A surface that mixes exposed hydrophobic side chains, open backbone groups and charged residues poses a chemical problem: a binder must cover the greasy parts without burying polar groups that have no partner. Here the surface belongs to a toluene monooxygenase protein from Actinomycetota, and the binder is an antibody Fv. Every binding outcome below is computed from the interface of a predicted structure, with nothing measured.

Target: MALMPVQGQVLGDFVINLVPIDSEDSMDVVAEKIAYHSVNRRVAKQDKPLRVRHHGHVLPRDATAESAGVGALDYLEAFYSDGAP

Starting antibody: VH: QVQLVESGGGVVRPGRSLRLSCAASGFTSGIYQDNWVRQAPGKGLEWVAYINYESTQKYYRDSVKGRFTISRDDSKNTLYLQMNSLRTEDTAVYYCARTTVTLLSEKTLALKMDVWGLGTTVTVSS VL: DIVMTQSPLSLSVTPGEPASISCRSSQSLLQSNGNSLFDWYLQKPGHSPQLLIYLVSNRASGVPDRFSGSGSGTEYTLKISRVEAEDVGVYYCMQLLQYPLTFGQGTKLEIK

In silico complex, binder last:
């Protein structure tokens, strides 16, 4: 287990937060950590999965930060998906 | 030396279109967000539009929604504002402004709208 | 929309004397992490705006230490300990918490 910071933004929010994640976190867990300070605050919670975009690509929900090649201080965008994989 | 330079302003009649450009130079790698901010003659600052780092998110003030479109071409380091159906109340100096993102502390990012262009003037009159 | 209300709208100050400008927001700007997303800008005559203070109290690069910011929640203050001639211009507060981003009406600072 290795903690690393990322720069996370939720679609619908102007704010970019410094978000500590674990290298073994799945993208579902990463998305929820990014969402913590934004959703139910400036962004309404939705009944859809949150997905993570990294370097322009949507990452698989079960990929880990390590397996997906997410590095420290990388920009990650979390967004509600309409069901696309 | 970081710099933003606007162009494309002019005098047009109501209902016409203009496209503003904002050329960015001197920026190193890093996260940024871009804005258009306008100032009518003798008035205060008014935010117009925003585009995020990966151009996946765009927001507009209500009075310009459906008429203005913000976009960015990263290959040219240029931000755009397409302004359609211009009205006299759109008369203003238009600034592009870049929010840079830096680490303030081990727990906090600073989002600083710290780079502004010199502005380009749009006059909409009949 | 979050309305930002500045007071006073105009201020005339003798050089070397202090100045204080307040800004109230129509709702709290405080994030759950304890930071308030609130800035001060200065627009000198004939120039574009420049960032003065970010995150309530942090001076932007090159801003003299006679400028200080404070506040939380819905109330924020910019102080200039000793006004100088180069400080003339219009001061704007701005919230960055949510769209639309909004500025205060501006406070014009003049030298007596």
């Amino acid at each position: 287990m290795a903690l690393m910071p990322v720069q996370g933004q939720v679609l619908g929010d102007f704010v970019i937060n410094l978000v500590p994640i674990d290298s073994e976190d799945s993208m579902d867990v990463v998305a929820e950590k990014i969402a913590y300070h934004s959703v139910n605050r400036r962004v309404a919670k939705q009944d859809k999965p949150l997905r993570v975009r990294h370097h322009g690509h949507v990452l698989p929900r079960d990929a880990t930060a390590e397996s997906a090649g997410v590095g420290a201080l990388d920009y990650l965008e979390a967004f509600y998906s309409d069901g696309a994989p | 030396q970081v710099q933003l330079v606007e162009s494309g302003g002019g005098v047009v009649r109501p209902g016409r279109s203009l496209r503003l450009s904002c050329a960015a130079s001197g920026f190193t790698s890093g996260i940024y967000q871009d804005n258009w901010v306008r100032q009518a003659p003798g008035k205060g600052l008014e935010w117009v539009a925003y585009i995020n780092y990966e151009s996946t998110q765009k927001y507009y003030r209500d009075s310009v929604k459906g008429r203005f479109t913000i976009s960015r071409d990263d290959s040219k380091n240029t931000l755009y504002l397409q302004m359609n159906s211009l009205r006299t109340e759109d008369t203003a100096v238009y600034y592009c402004a870049r929010t840079t993102v830096t680490l303030l502390s081990e727990k906090t990012l600073a989002l600083k709208m710290d780079v502004w262009g010199l502005g380009t003037t749009v006059t909409v009159s009949s | 929309d979050i309305v930002m209300t500045q007071s006073p709208l105009s201020l005339s100050v003798t050089p070397g004397e202090p100045a204080s400008i307040s800004c109230r927001s129509s709702q709290s700007l405080l994030q759950s992490n304890g930071n308030s997303l609130f800035d001060w800008y200065l627009q000198k005559p004939g120039h574009s705006p420049q960032l003065l203070i970010y995150l309530v109290s942090n001076r932007a690069s090159g801003v003299p230490d006679r400028f200080s910011g404070s506040g939380s929640g819905t109330e924020y203050t910019l102080k200039i300990s000793r006004v100088e001639a180069e400080d003339v211009g219009v001061y704007y507060c701005m919230q960055l918490l949510q769209y639309p981003l909004t500025f205060g009406q501006g406070t014009k600072l003049e030298i007596k």

Numbering is sequential along each chain, and antibody residues are marked heavy or light. At the start, heavy CDR3 lies against target I16, N17 and L18, heavy CDR2 meets target Q9, Y75 and E77, and the light chain reaches target H37, R41 and R42. Both chains touch target F14. Each trial modifies the current lead, and its replacements carry forward only if predicted binding improves.

Trial 1 makes light S32T in CDR1, and predicted binding is unchanged. The serine hydrogen-bonds to target H37 and R41, whereas threonine only rests against R41, suggesting that those bonds contribute little overall.

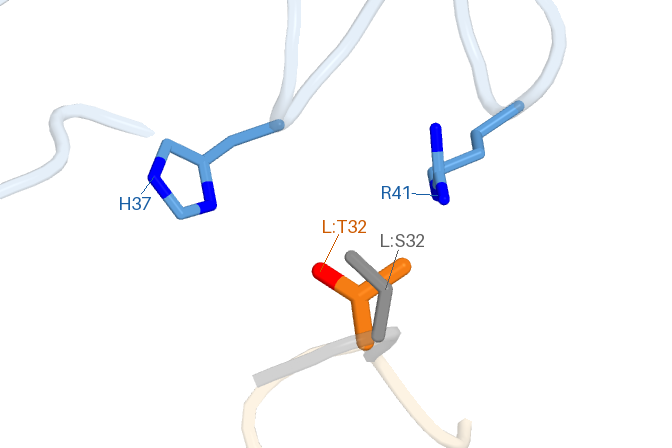
Light S32T with target H37 and R41, showing the old side chain in gray, the new in orange and target residues in blue. Throughout, dashed lines are the polar contacts of just the one model drawn; the text goes by what most predictions agree on, which may be fewer bonds.

In trial 2, heavy I31N + heavy K107L sends computed binding sharply down. The CDR1 isoleucine lies against target Q7 and Y75, while the CDR3 lysine only grazes target L18. The variant cannot be placed reliably, so lost hydrophobic contact is only a possible cause.

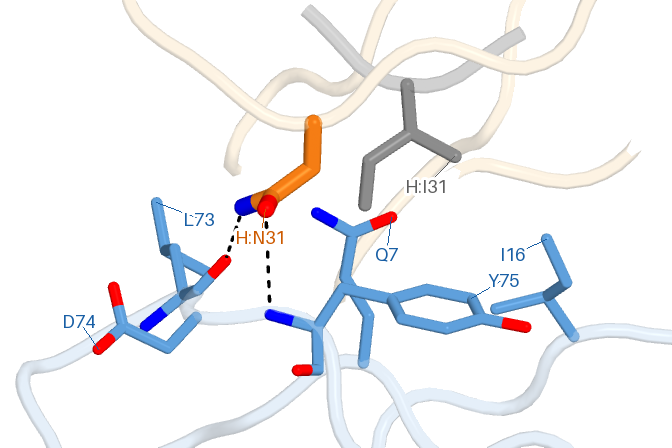
Heavy I31N with target Q7, I16, L73, D74 and Y75.

Trial 3, heavy L111K + light N33D, leaves predicted binding about the same. The CDR3 leucine's packing against target I16 gives way to a glancing lysine contact, and light position 33 stays marginal beside target H37. Leucine appears dispensable here.

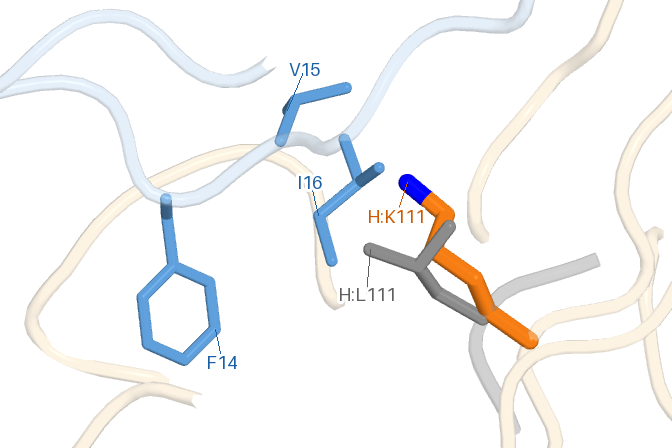
Heavy L111K with target F14, V15 and I16.

Trial 4, heavy Y53F + heavy S105A, is predicted to impair binding. Each replacement removes a hydroxyl, one from the CDR2 ring against target Y75, the other from a CDR3 serine skimming target L18. No dependable model of the complex shows which matters.

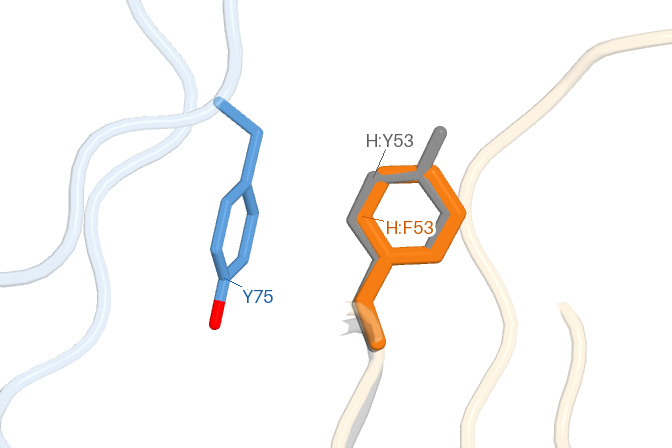
Heavy Y53F with target Y75.

With heavy E54I + heavy L111M in trial 5, predicted binding is greatly reduced. The CDR2 glutamate touches target Y75 near the like-charged E77, and the leucine contacts target I16. Removing a repulsion sounds helpful, but the variant has no trustworthy pose, and the loss remains unexplained.

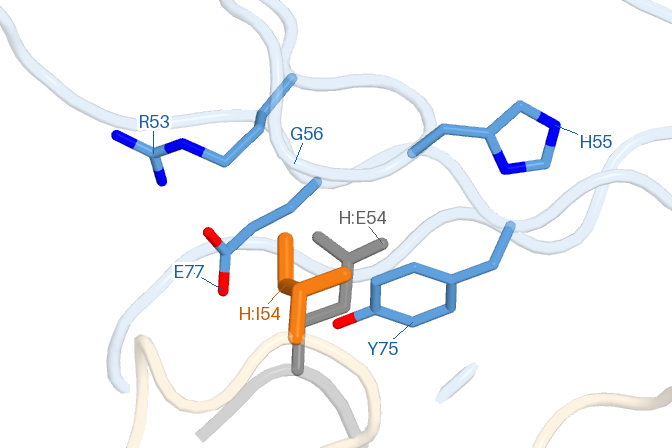
Heavy E54I with target R53, G56, Y75 and E77.

Trial 6 makes heavy L111H alone, and computed binding goes up. Histidine keeps the leucine's contact with target I16 and adds a hydrogen bond to that residue's backbone. Its ring offers both a packing surface and polar nitrogens, which probably suits a spot where a hydrophobic side chain adjoins open backbone. This variant becomes the current lead.

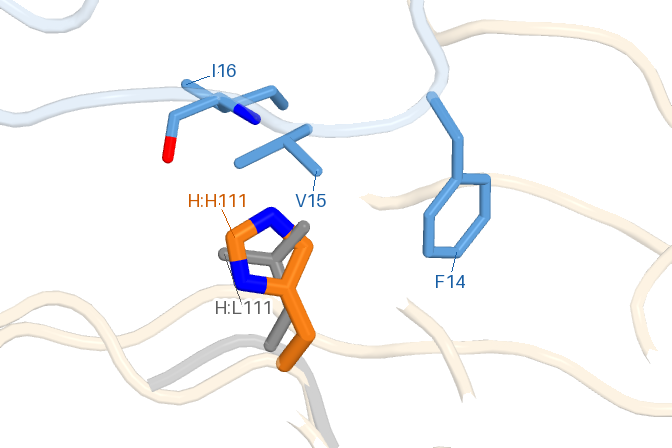
Heavy L111H with target F14, V15 and I16.

In trial 7, heavy T56K + light S32K reduces predicted binding. The heavy CDR2 threonine's hydrogen bond to target E77 disappears, as does the light serine's to target H37. The lysines land beside target R53 and R41, respectively, where repulsion may outweigh new bonds such as the light lysine's to the backbone of target Y36.

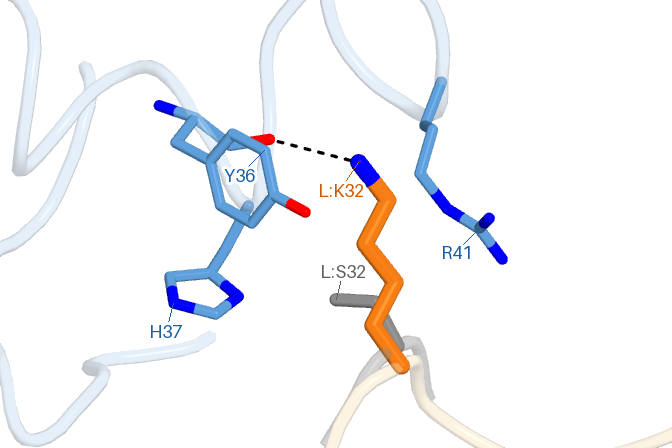
Light S32K with target Y36, H37 and R41.

Trial 8 pairs heavy N52Q + heavy T99F, and computed binding goes down. The longer CDR2 amide bonds to target Q9 and E77 as well as Y75, and the CDR3 phenylalanine presses against target F14. However, heavy Q33 loses its bond to the backbone of target F14, so the added bulk may displace a useful neighbor.

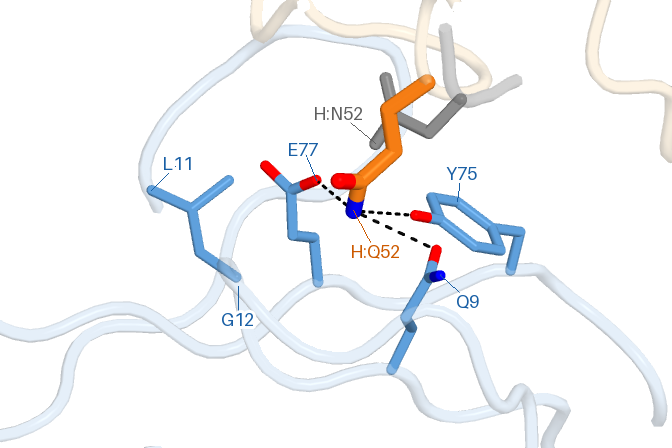
Heavy N52Q with target Q9, Y75 and E77.

Trial 9, heavy I31V + heavy T99I, is predicted to improve binding. Valine preserves the contacts with target Q7 and Y75, while isoleucine settles against target F14, which threonine hardly reaches. Heavy Q33 and N52 also gain bonds to target Q9. A closer hydrophobic fit is plausible, though neither replacement can be credited alone. Both enter the current lead.

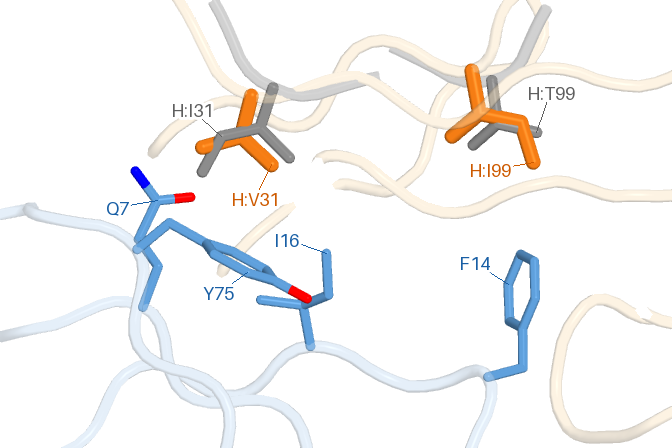
Heavy I31V + heavy T99I with target Q7, F14, I16 and Y75.

With heavy Y53R in trial 10, predicted binding is reduced. Arginine still touches target Y75, but heavy N52 loses its bond to target Q9. A flexible, charged side chain may support this loop less well than tyrosine.

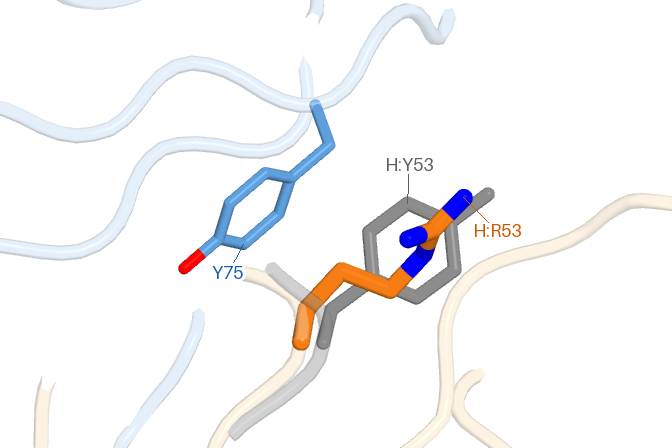
Heavy Y53R with target Y75.

In trial 11, heavy T56D + heavy L109Y lowers computed binding steeply. The threonine bonds to target E77, and the CDR3 leucine nestles among target Q7, I16, N17 and L18. Aspartate could repel the target glutamate and tyrosine could crowd the leucine's niche, but without a reliable pose both ideas are conjecture.

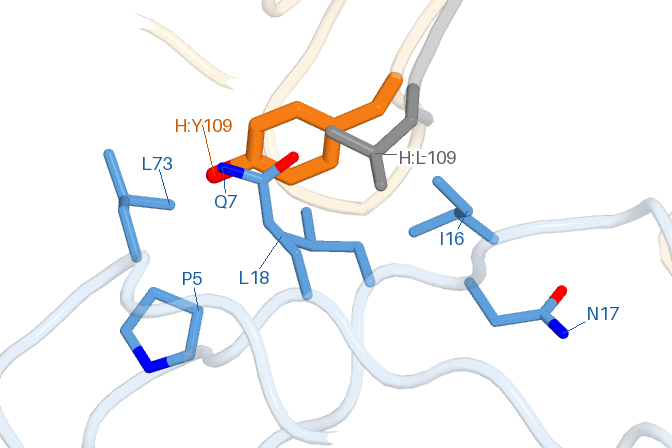
Heavy L109Y, laid onto the earlier design's pose, with target Q7, I16, N17 and L18.

Trial 12, heavy Q57N + light Q98D, leaves predicted binding unchanged. The shorter heavy CDR2 amide stays against target L11 but gives up bonds to target E77 and the backbone of V10 and G12. The light CDR3 aspartate gains contact with the oppositely charged target R42, so the effects may cancel, or both may be small.

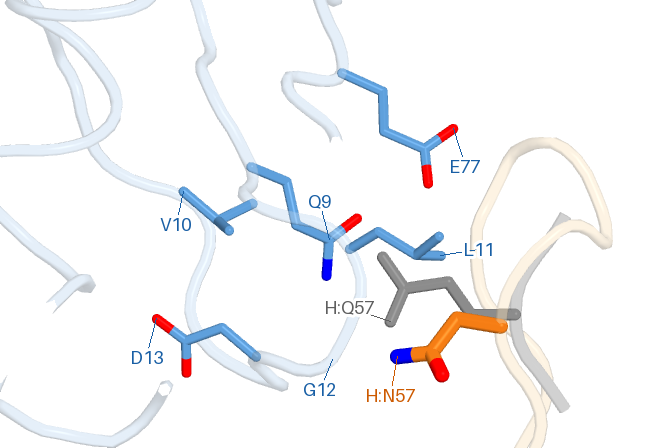
Heavy Q57N with target V10, L11, G12 and E77.

Trial 13, heavy L109T + light Y99F, is predicted to impair binding severely. Threonine bonds to the backbone of target I16, but of the leucine's packing partners it keeps only target L18. The light CDR3 ring retains target F14 and loses D13, while heavy Q33 and N52 release target Q9. A new backbone bond seems poor compensation for these losses.

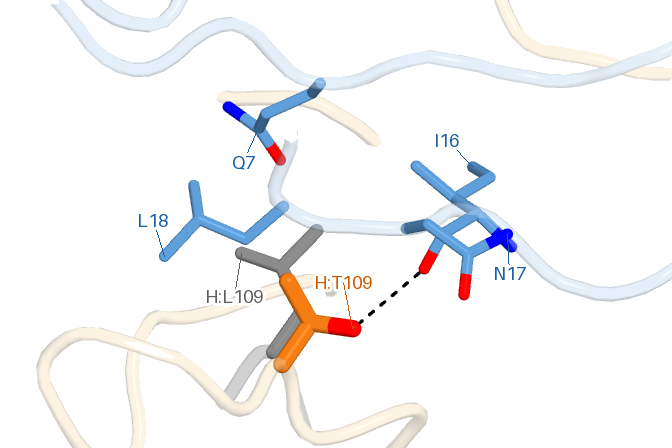
Heavy L109T with target Q7, I16, N17 and L18.

Trial 14 makes heavy K107F, and computed binding holds steady. Both side chains merely brush target L18, so extra hydrophobic surface probably has little to meet here.

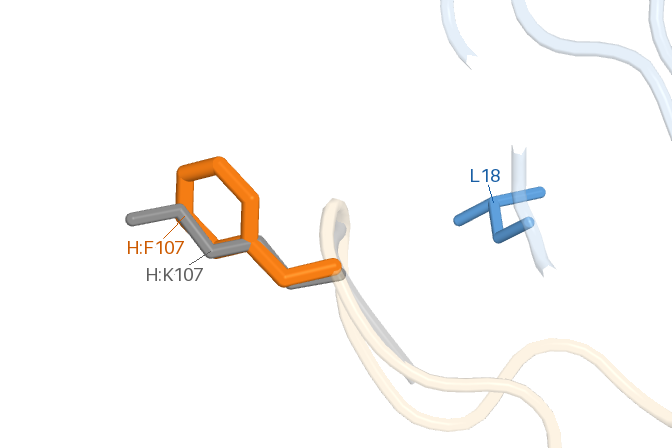
Heavy K107F with target L18.

With heavy L103W + light L97W in trial 15, one in each CDR3, predicted binding is about the same. The heavy tryptophan extends beyond target L18 to P5 and L73, and the light one stays against target R42. Meanwhile heavy T56 leaves target R53 and heavy I99 leaves target F14, perhaps offsetting the gain.

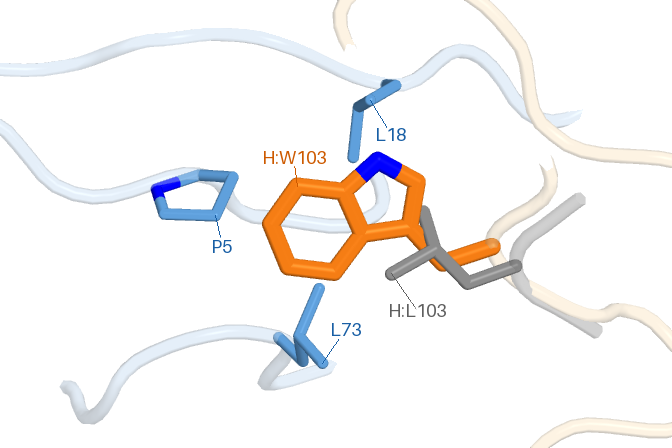
Heavy L103W with target P5, L18 and L73.

In trial 16, heavy Q33G + heavy Y50K drives computed binding far down. Glycine forfeits the CDR1 glutamine's bond to target Q9 and its contact with target I16. The CDR2 lysine still meets target F14 but lacks the tyrosine's bond to Q9. Heavy V31 and N52 lose contacts too, suggesting that the whole patch loosens.

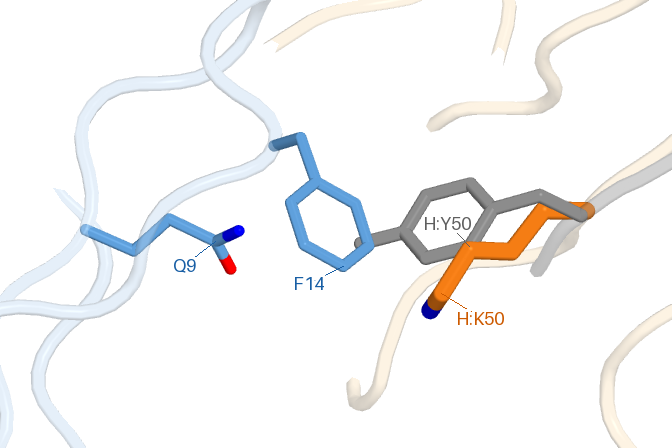
Heavy Y50K with target Q9 and F14.

Trial 17 combines heavy Q57N + light Y99A, and predicted binding is improved. Asparagine again keeps target L11 while shedding hydrogen bonds, and alanine scarcely reaches target F14, where tyrosine lies against both D13 and F14. Heavy Y50 also loses its bond to target Q9. These contacts do not explain the gain. Comparison with trial 12 points toward the alanine without isolating it. Both replacements join the current lead.

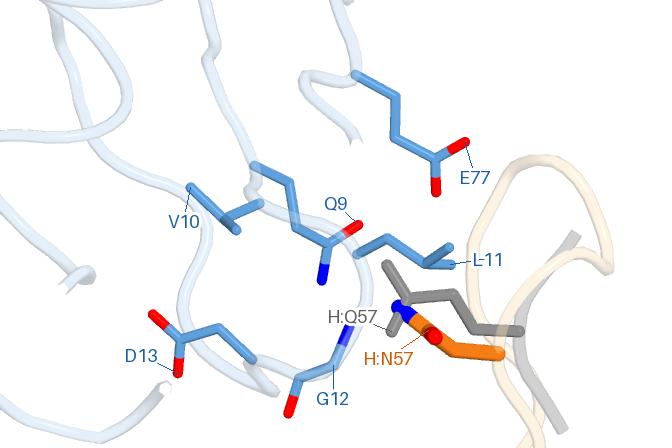
Heavy Q57N with target V10, L11, G12 and E77.

Trial 18, heavy Y50V + heavy L109Q, greatly reduces predicted binding. Valine maintains contact with target F14. Glutamine leaves target Q7 and I16, lying against N17 and H37 and bonding to the backbone of L18. As in trial 13, a polar side chain may be a poor substitute for this leucine, although its partner replacement could also be responsible.

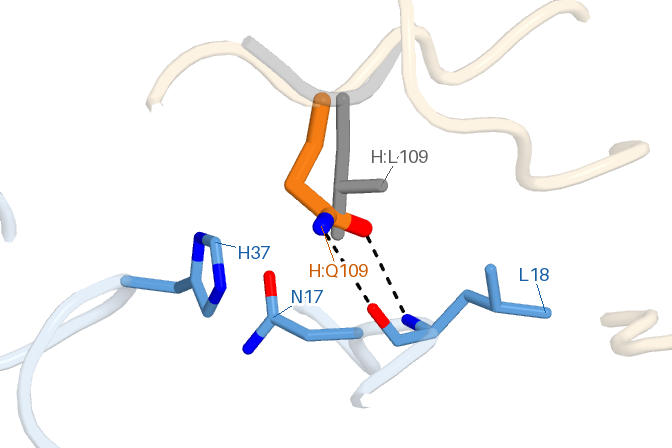
Heavy L109Q, with the old binder laid onto the new pose, beside target N17, L18 and H37.

The best design overall comes from trial 17, with predicted binding far above the start. It carries heavy I31V + Q57N + T99I + L111H and light Y99A.

Final antibody: VH: QVQLVESGGGVVRPGRSLRLSCAASGFTSGVYQDNWVRQAPGKGLEWVAYINYESTNKYYRDSVKGRFTISRDDSKNTLYLQMNSLRTEDTAVYYCARITVTLLSEKTLAHKMDVWGLGTTVTVSS VL: DIVMTQSPLSLSVTPGEPASISCRSSQSLLQSNGNSLFDWYLQKPGHSPQLLIYLVSNRASGVPDRFSGSGSGTEYTLKISRVEAEDVGVYYCMQLLQAPLTFGQGTKLEIK

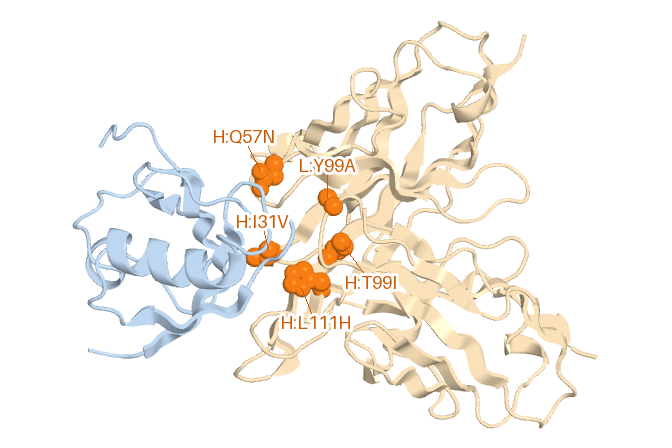
The final complex, with the target in pale blue, the binder in pale orange and side chains that differ from the start as orange spheres.

The predictions favor moderately sized hydrophobic side chains along the target stretch from F14 to L18: isoleucine at heavy 99 and leucine at heavy 109, with histidine at heavy 111 to combine packing with a backbone bond. Every variant lacking heavy L109 fares much worse, though each includes a second replacement. Against target Y75, they favor a small branched residue at heavy 31 and tyrosine at heavy 53. Neutral hydrogen-bonding groups at heavy Q33, N52 and T56 suit target Q9 and E77, while heavy 57 and light 99 can be small.

The predictions argue against putting a charge at heavy 56, which sits between target R53 and E77, and against stripping away heavy Q33 and Y50 together. Larger rings at heavy 103, heavy 107 and light 97 bring no evident benefit. A new contact looks most useful when the packing around it stays intact.